Interviewer: The target is the Plus3 domain of RNA polymerase-associated protein C651.09c from Schizosaccharomyces pombe: SANLYDLNAIRLGRKHVAEYMYHPIFESTVTGCFVRVKIGERDGQGVYRLCQVKGILESRKPYRVDGVLTKVSLECFHGRSKRVFDVNVLSNEPFSDHDFQRWHHQMMEDKLSMPSKNFVQRKLNDLRDMSK

The starting binder is a nanobody: QVQLVESGGGVVQPGRSLRLSCAASGFTVKYDGMGWYRQAPGKQRELVASIDSFPDLTNYADSVKGRFTISRDNSKNTMYLQMNSLKPEDTAVYYCARLDYGYDSSSEEYAYWGQGTQVTVSS

Modelled complex:
């Protein structure tokens, strides 16, 4: 099963997504990859979760990511729980052990299988192909 | 088919309490984002409270913090809004919604909506 290092290897930051979001193979490449998303604030501190991207959606209104107008949104899963996020709420920071342990716990509670190391290798190949 | 049915509204005096319920069908409230919105006459609909499907995170409008509590009973597939210390400015039609978009998303939609339930706070 994939470990913290494996998931960090296929983590997409806000900068990566903003750079490639109109690439012809963007959707197929990022589907299955992982993101660190801001889901709220508590005591003035951001609250973040490790999520798997399961799809790309078109937002109703355009918005800007680093000055670039876009309608790209990410369908993200944490266990069986699903939410759609703008690119702007993606973190550029790597997953921490806490991020991973919370996600792993949620996967176990929801009776979901962990990604395999083979799956991670396939996503790494996809990311390489998208970058050239 | 997704359906949301609100109940529990009514006419109450200031300082009193009401509990709104939102019975959901066609999806599982445990796994989705849910929220309560309200719309007073002549005003835009506003978020009152939300409960995130990425567990243990709730959000409240500043005007209701400390007075209102959002919750859900997953066994009944039902969301609640406990409204304490009601004020005349809380008068509105209250809607429950399933929220597809996460925190601070500029897309701000939506939401399968219920039909709404009227809350009137007056002496």
């Amino acid at each position: 099963s994939a470990n913290l290092y494996d998931l960090n290897a296929i983590r997409l930051g806000r900068k990566h997504v903003a750079e490639y979001m109109y690439h012809p193979i963007f959707e197929s490449t990022v589907t299955g990859c992982f993101v660190r998303v801001k889901i709220g604030e508590r005591d003035g501190q951001g609250v973040y979760r490790l999520c798997q991207v399961k799809g790309i959606l078109e937002s109703r209104k355009p918005y800007r990511v680093d000055g670039v107008l876009t309608k790209v949104s990410l369908e993200c899963f944490h266990g069986r729980s699903k939410r759609v996020f703008d690119v702007n709420v993606l973190s550029n920071e790597p997953f921490s052990d806490h991020d991973f342990q919370r996600w792993h716990h949620q996967m176990m509670e929801d009776k979901l299988s962990m990604p395999s190391k083979n799956f991670v290798q396939r996503k790494l190949n996809d990311l390489r192909d998208m970058s050239k | 088919q997704v359906q949301l049915v609100e109940s529990g509204g009514g006419v109450v005096q200031p300082g009193r309490s009401l509990r709104l319920s939102c019975a959901a069908s066609g999806f599982t409230v445990k796994y989705d984002g849910m929220g309560w919105y309200r719309q007073a006459p002549g005003k835009q609909r506003e978020l009152v409270a939300s409960i995130d499907s990425f567990p243990d995170l709730t959000n409240y409008a500043d005007s209701v913090k400390g007075r209102f509590t959002i919750s859900r009973d997953n066994s009944k597939n039902t969301m609640y809004l406990q409204m304490n210390s009601l004020k005349p400015e809380d008068t509105a039609v209250y809607y429950c919604a399933r929220l597809d978009y996460g925190y601070d998303s500029s897309s701000e939609e939506y939401a399968y909506w219920g039909q709404g339930t009227q809350v009137t706070v007056s002496s």

Where do they meet?

Designer: Mostly along the target's strands. With each chain numbered sequentially, F54 in the binder's CDR2 loop nestles among target I39, C51, H78, S81, K82, R83 and F85, while binder D52 forms a salt bridge with that same R83. In CDR3, D100 and G102 hydrogen-bond backbone to backbone with target V84. All structures and binding outcomes here are computed predictions, not measurements.

Interviewer: Take that design as the reference. What does F54L do to affinity?

Designer: F54L lowers predicted affinity. The phenylalanine occupies a partly hydrophobic pocket around target I39, H78 and F85, and with leucine no reliable bound arrangement emerges. The shorter, branched side chain may fill that space poorly. F54 stays.

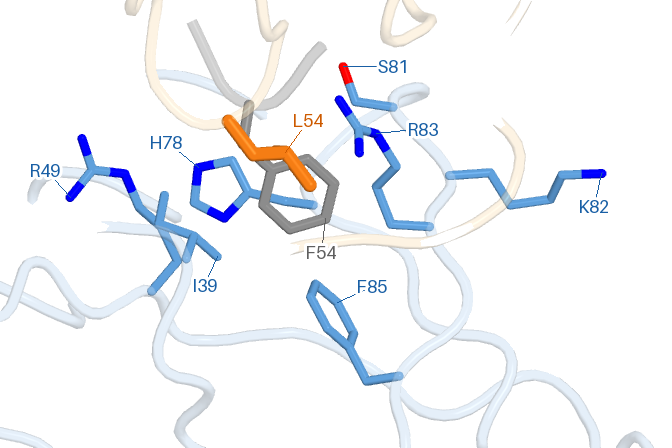
F54L beside target I39, R49, H78, S81, K82, R83 and F85, with the old side chain gray, the new one orange and target residues blue. In every panel, a dashed line is a polar contact in that particular model; the text follows the consensus of the predictions, so the two can differ.

Interviewer: Does S106Y raise, lower or preserve binding?

Designer: S106Y lowers it in the prediction, so the serine stays. This CDR3 residue has no lasting contact with the target, yet the tyrosine candidate cannot be placed with confidence. The contacts don't explain the loss.

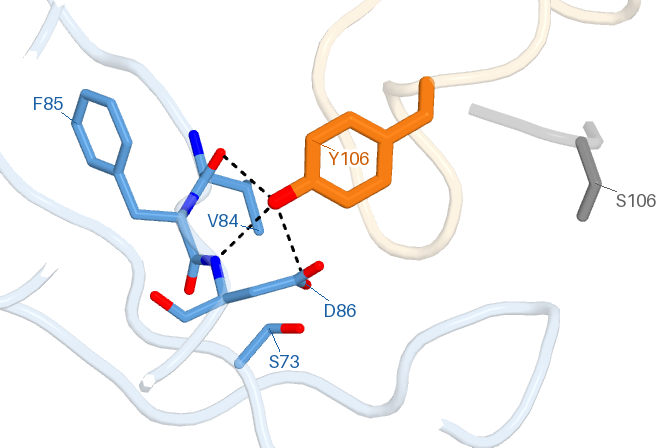
S106Y near target S73, V84, F85 and D86, with the old binder laid onto the new pose.

Interviewer: Which binds more strongly, Y101L or the reference?

Designer: The reference is predicted to bind more strongly. In CDR3, Y101 rests against target V84 and makes a backbone hydrogen bond to target R83. Leucine leaves the binding geometry uncertain, perhaps because it cannot replace the flat ring.

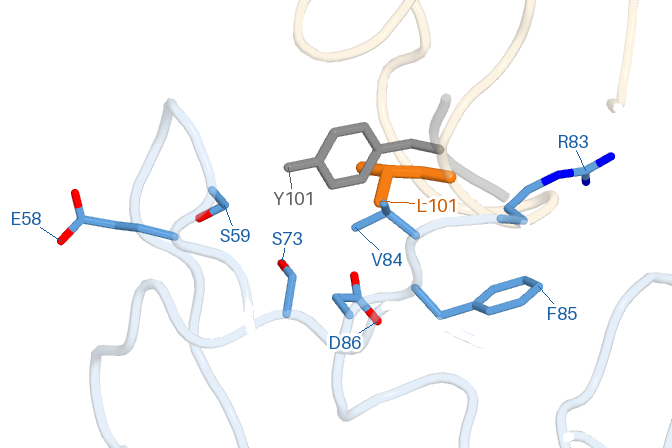
Y101L with target S59, S73, R83, V84 and D86.

Interviewer: What does E109Q do to binding?

Designer: Nothing notable; predicted binding holds steady. Binder E109 lies against target R60, and the neutral glutamine lets go, as does its neighbor Y110. Binder D56 loses a salt bridge with target R102, while binder F54 gains contact with target C76, and binder P55 with target R49 and H78. These shifts may cancel out. The reference is unchanged.

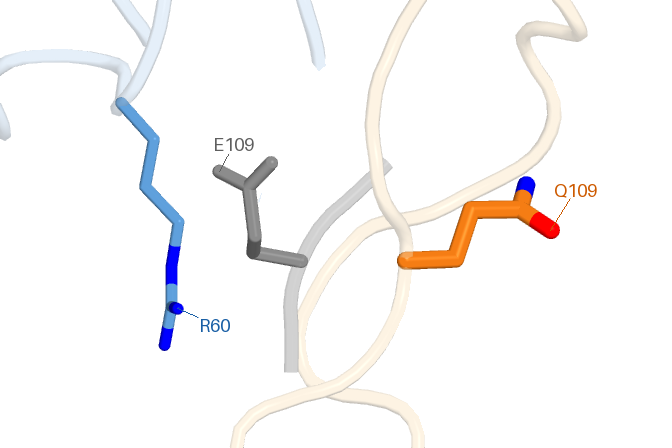
E109Q beside target R60.

Interviewer: Which direction does binding move with G33N?

Designer: Upward, by prediction. The CDR1 glycine only grazes target R83, whereas asparagine has a polar side chain to lay against it. Binder Y103 also reaches target V89, though the salt bridge from binder D56 to target R102 goes. Fuller contact with the arginine probably accounts for the gain, and G33N joins the reference.

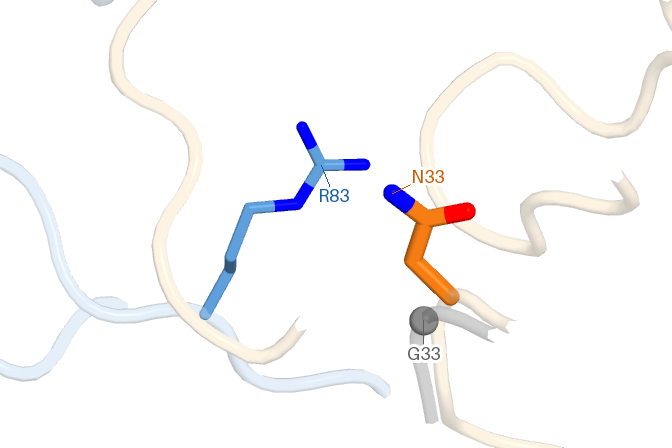
G33N beside target R83.

Interviewer: Tell me what D100Y does to affinity.

Designer: D100Y lowers computed affinity sharply and is dropped. The aspartate pairs its backbone with that of target V84, and with tyrosine there is no dependable pose. A bulky ring may be hard to accommodate while keeping the backbones aligned.

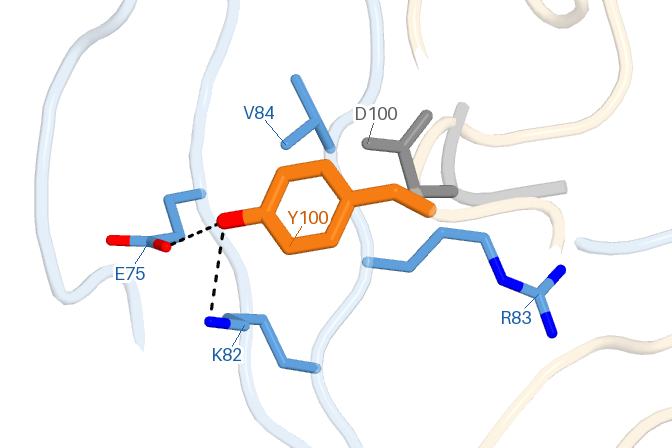
D100Y with target E75, K82, R83 and V84.

Interviewer: Is binding raised, lowered or preserved by Y101G?

Designer: Predicted binding is greatly lowered. In this reference, Y101 touches target S59, S73, V84 and D86, and hydrogen-bonds to S73. Glycine removes the whole side chain and may loosen the loop, and the resulting complex is uncertain. The tyrosine stays.

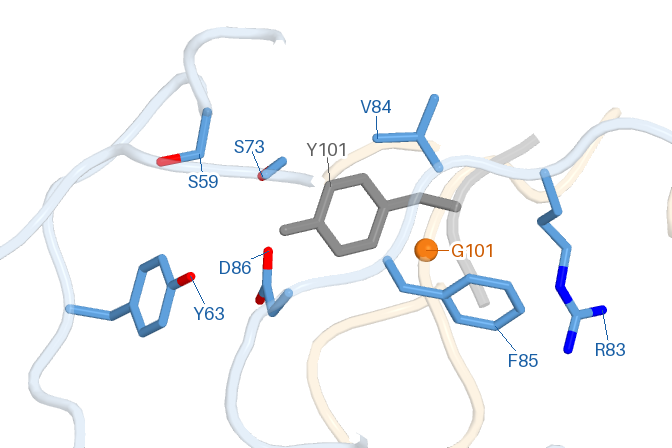
Y101G amid target S59, Y63, S73, V84 and D86.

Interviewer: Rank Y101P against the reference.

Designer: The reference is expected to bind far more strongly, so it stands. Proline offers neither the aromatic ring nor the hydroxyl for the target surface around S73 and V84, and no convincing pose results. It also restricts the backbone between binder D100 and G102, which could disturb their pairing with the target.

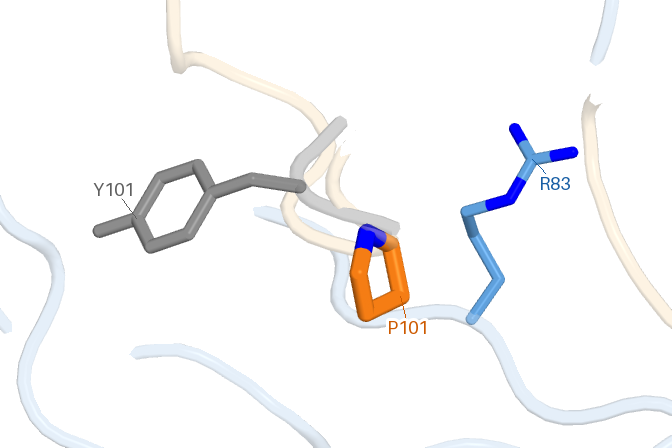
Y101P near target R83, with the old binder laid onto the new pose.

Interviewer: What does P55S do to binding?

Designer: It strengthens modelled binding. Both residues sit against target I39, but serine adds a backbone hydrogen bond to target R49. Nearby, binder D56 regains its salt bridge with target R102, and binder L57 meets target R42, although binder Y101 loses some contact with target S73. Removing proline's constraint may let CDR2 settle more closely. The reference becomes G33N+P55S.

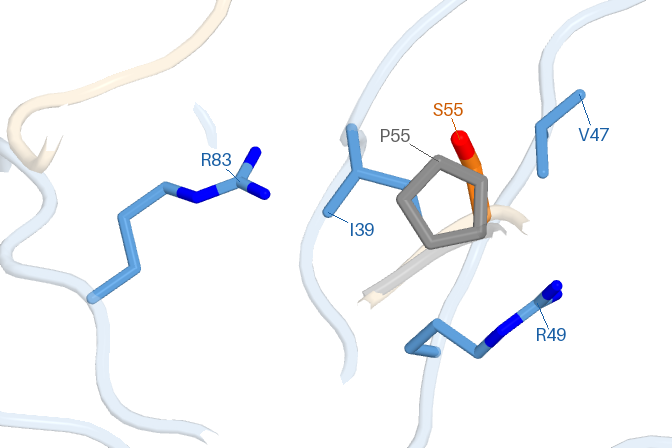
P55S with target I39, V47, R49 and R83.

Interviewer: Which way does binding move with F54M?

Designer: Upward in the prediction, so F54M is carried forward. Methionine keeps phenylalanine's contacts with target I39, H78, S81, K82, R83 and F85, plus the backbone hydrogen bond to R49. It no longer touches target C51, and binder Y31 stops leaning on target S81, so the contacts alone don't explain the gain. A flexible, unbranched chain may fit this pocket better than either the rigid ring or branched leucine.

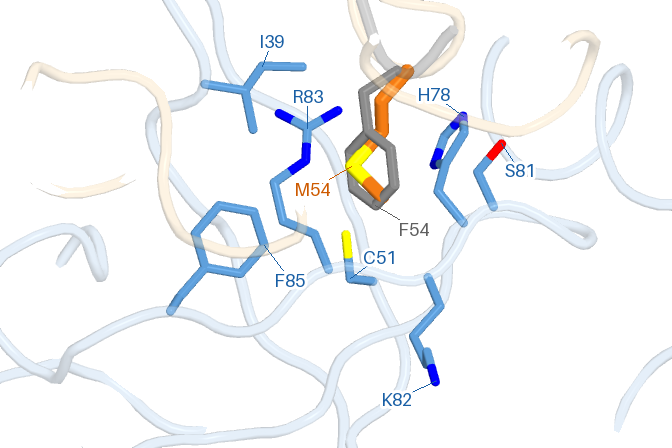
F54M among target I39, C51, H78, S81, K82, R83 and F85.

Interviewer: How does Y110T affect affinity?

Designer: Y110T lowers predicted affinity. This CDR3 tyrosine lies along target R60 and hydrogen-bonds to its backbone, while threonine hardly reaches it. Binder Y103 gains a hydrogen bond to target E41, but binder G102 loses one to target R83, among other shifts. Threonine's hydroxyl is probably on too short a side chain to substitute, and Y110 remains.

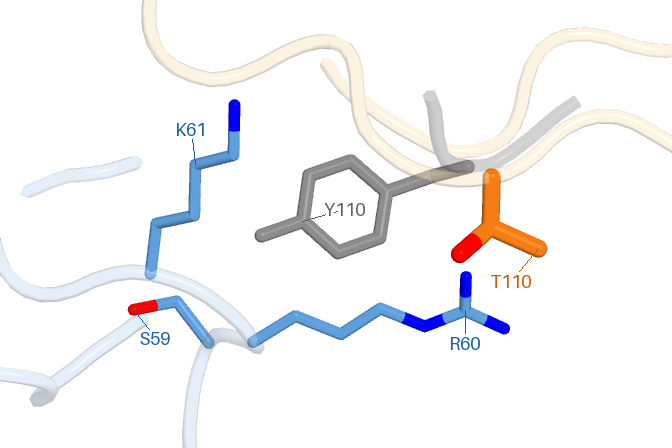
Y110T beside target S59, R60 and K61.

Interviewer: On the present reference, does Y101G raise, lower or preserve binding?

Designer: It lowers predicted binding, though less steeply than before. Glycine makes a backbone hydrogen bond to target R83 but gives up tyrosine's hydrogen bond to target S73 and its packing against S73, V84 and D86. Binder E109 also loses a salt bridge with target K61. New backbone hydrogen bonds from binder S55 and D56 to target R42 may cushion the loss, but the edit is not kept.

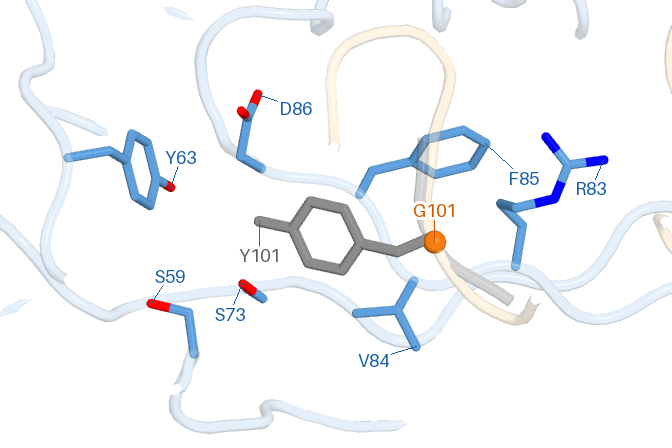
Y101G with target S73, R83, V84, F85 and D86.

Interviewer: Between D100I and the reference, which binds more strongly?

Designer: Neither; they look equivalent in the prediction. Isoleucine retains the backbone pairing with target V84, while binder Y101 loses touch with target D86. That suggests the charge at binder position 100 is dispensable, although the tyrosine candidate indicates that not every side chain suits it. The reference keeps D100.

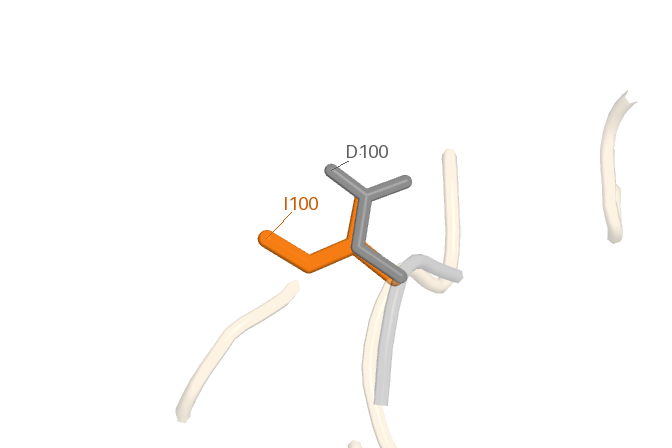
D100I, with no target residue close enough to be drawn.

Interviewer: What does Y101L do to binding in this background?

Designer: It weakens modelled binding severely and is set aside. Leucine holds none of tyrosine's contacts with target S73, V84 and D86, and the nanobody shifts. Binder K30 now forms salt bridges with the target's E109 and D110, while binder N33 leaves target R83 and binder S53 loses its hydrogen bond to target S81. The tyrosine seems to anchor the pose in a way that hydrophobic bulk alone cannot.

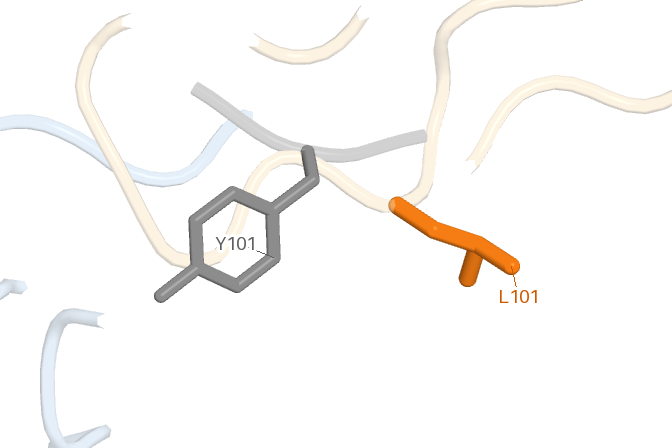
Y101L, with the old binder laid onto the new pose and no target residue close enough to be drawn.

Interviewer: In which direction does D32Y move binding?

Designer: Upward, as computed, and D32Y enters the reference. The CDR1 aspartate only brushes target K82, whereas tyrosine settles against it. Binder Y31 now pairs its backbone with that lysine's and rests on target S81, though both it and binder S53 lose hydrogen bonds to that serine. Binder M54 trades target F85 for C51. A ring along the lysine's hydrocarbon stem may be worth more than an opposite charge that scarcely reaches it.

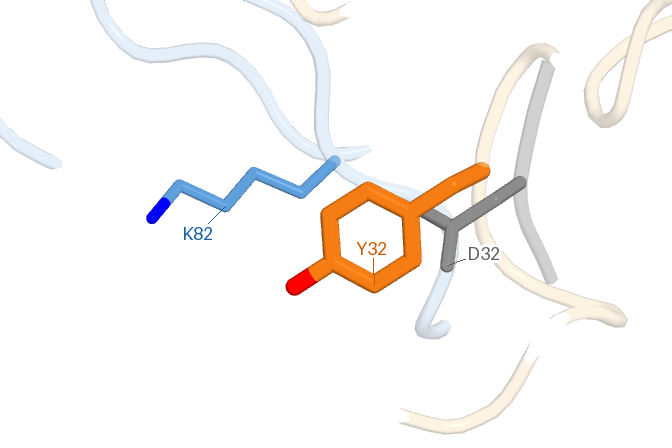
D32Y beside target K82.

Interviewer: Which candidate ranks best overall?

Designer: D32Y+G33N+F54M+P55S, which has a confidently modelled interface and is predicted to bind far better than the start: QVQLVESGGGVVQPGRSLRLSCAASGFTVKYYNMGWYRQAPGKQRELVASIDSMSDLTNYADSVKGRFTISRDNSKNTMYLQMNSLKPEDTAVYYCARLDYGYDSSSEEYAYWGQGTQVTVSS

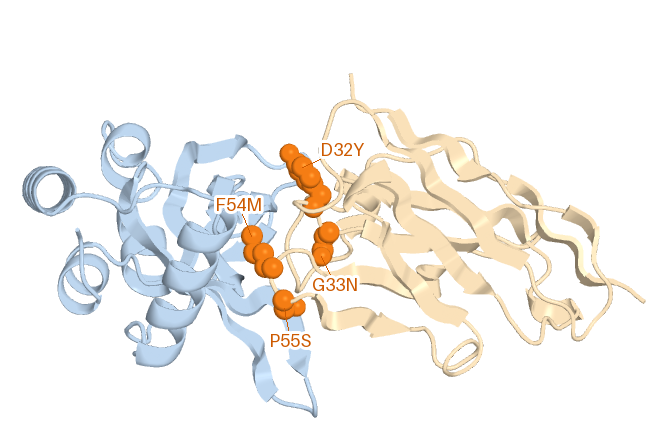
The whole final complex, with the target pale blue, the binder pale orange and the side chains that differ from the start as orange spheres.

Interviewer: What does this target want from a binder?

Designer: The predictions favor close coverage of the target strand from S81 to F85. Binder Y31, D100 and G102 supply backbone hydrogen bonds to it. An aromatic ring at binder position 32 covers target K82, while a polar asparagine at 33 and an acidic residue at 52 engage target R83.

In CDR2, they favor flexible, hydrophobic methionine at 54 over phenylalanine, with leucine behind both, and serine over proline at 55. That serine makes no steady contact in the final complex, so its benefit may lie in loop shape. In CDR3, they favor tyrosine at 101 for target S73, V84 and D86, and at 110 for target R60, each combining packing with a hydrogen bond.

The negative charges at binder positions 100 and 109 each look optional. The predictions argue against tyrosine at 100 or 106, threonine at 110 and, most consistently, replacing Y101 with leucine, glycine or proline.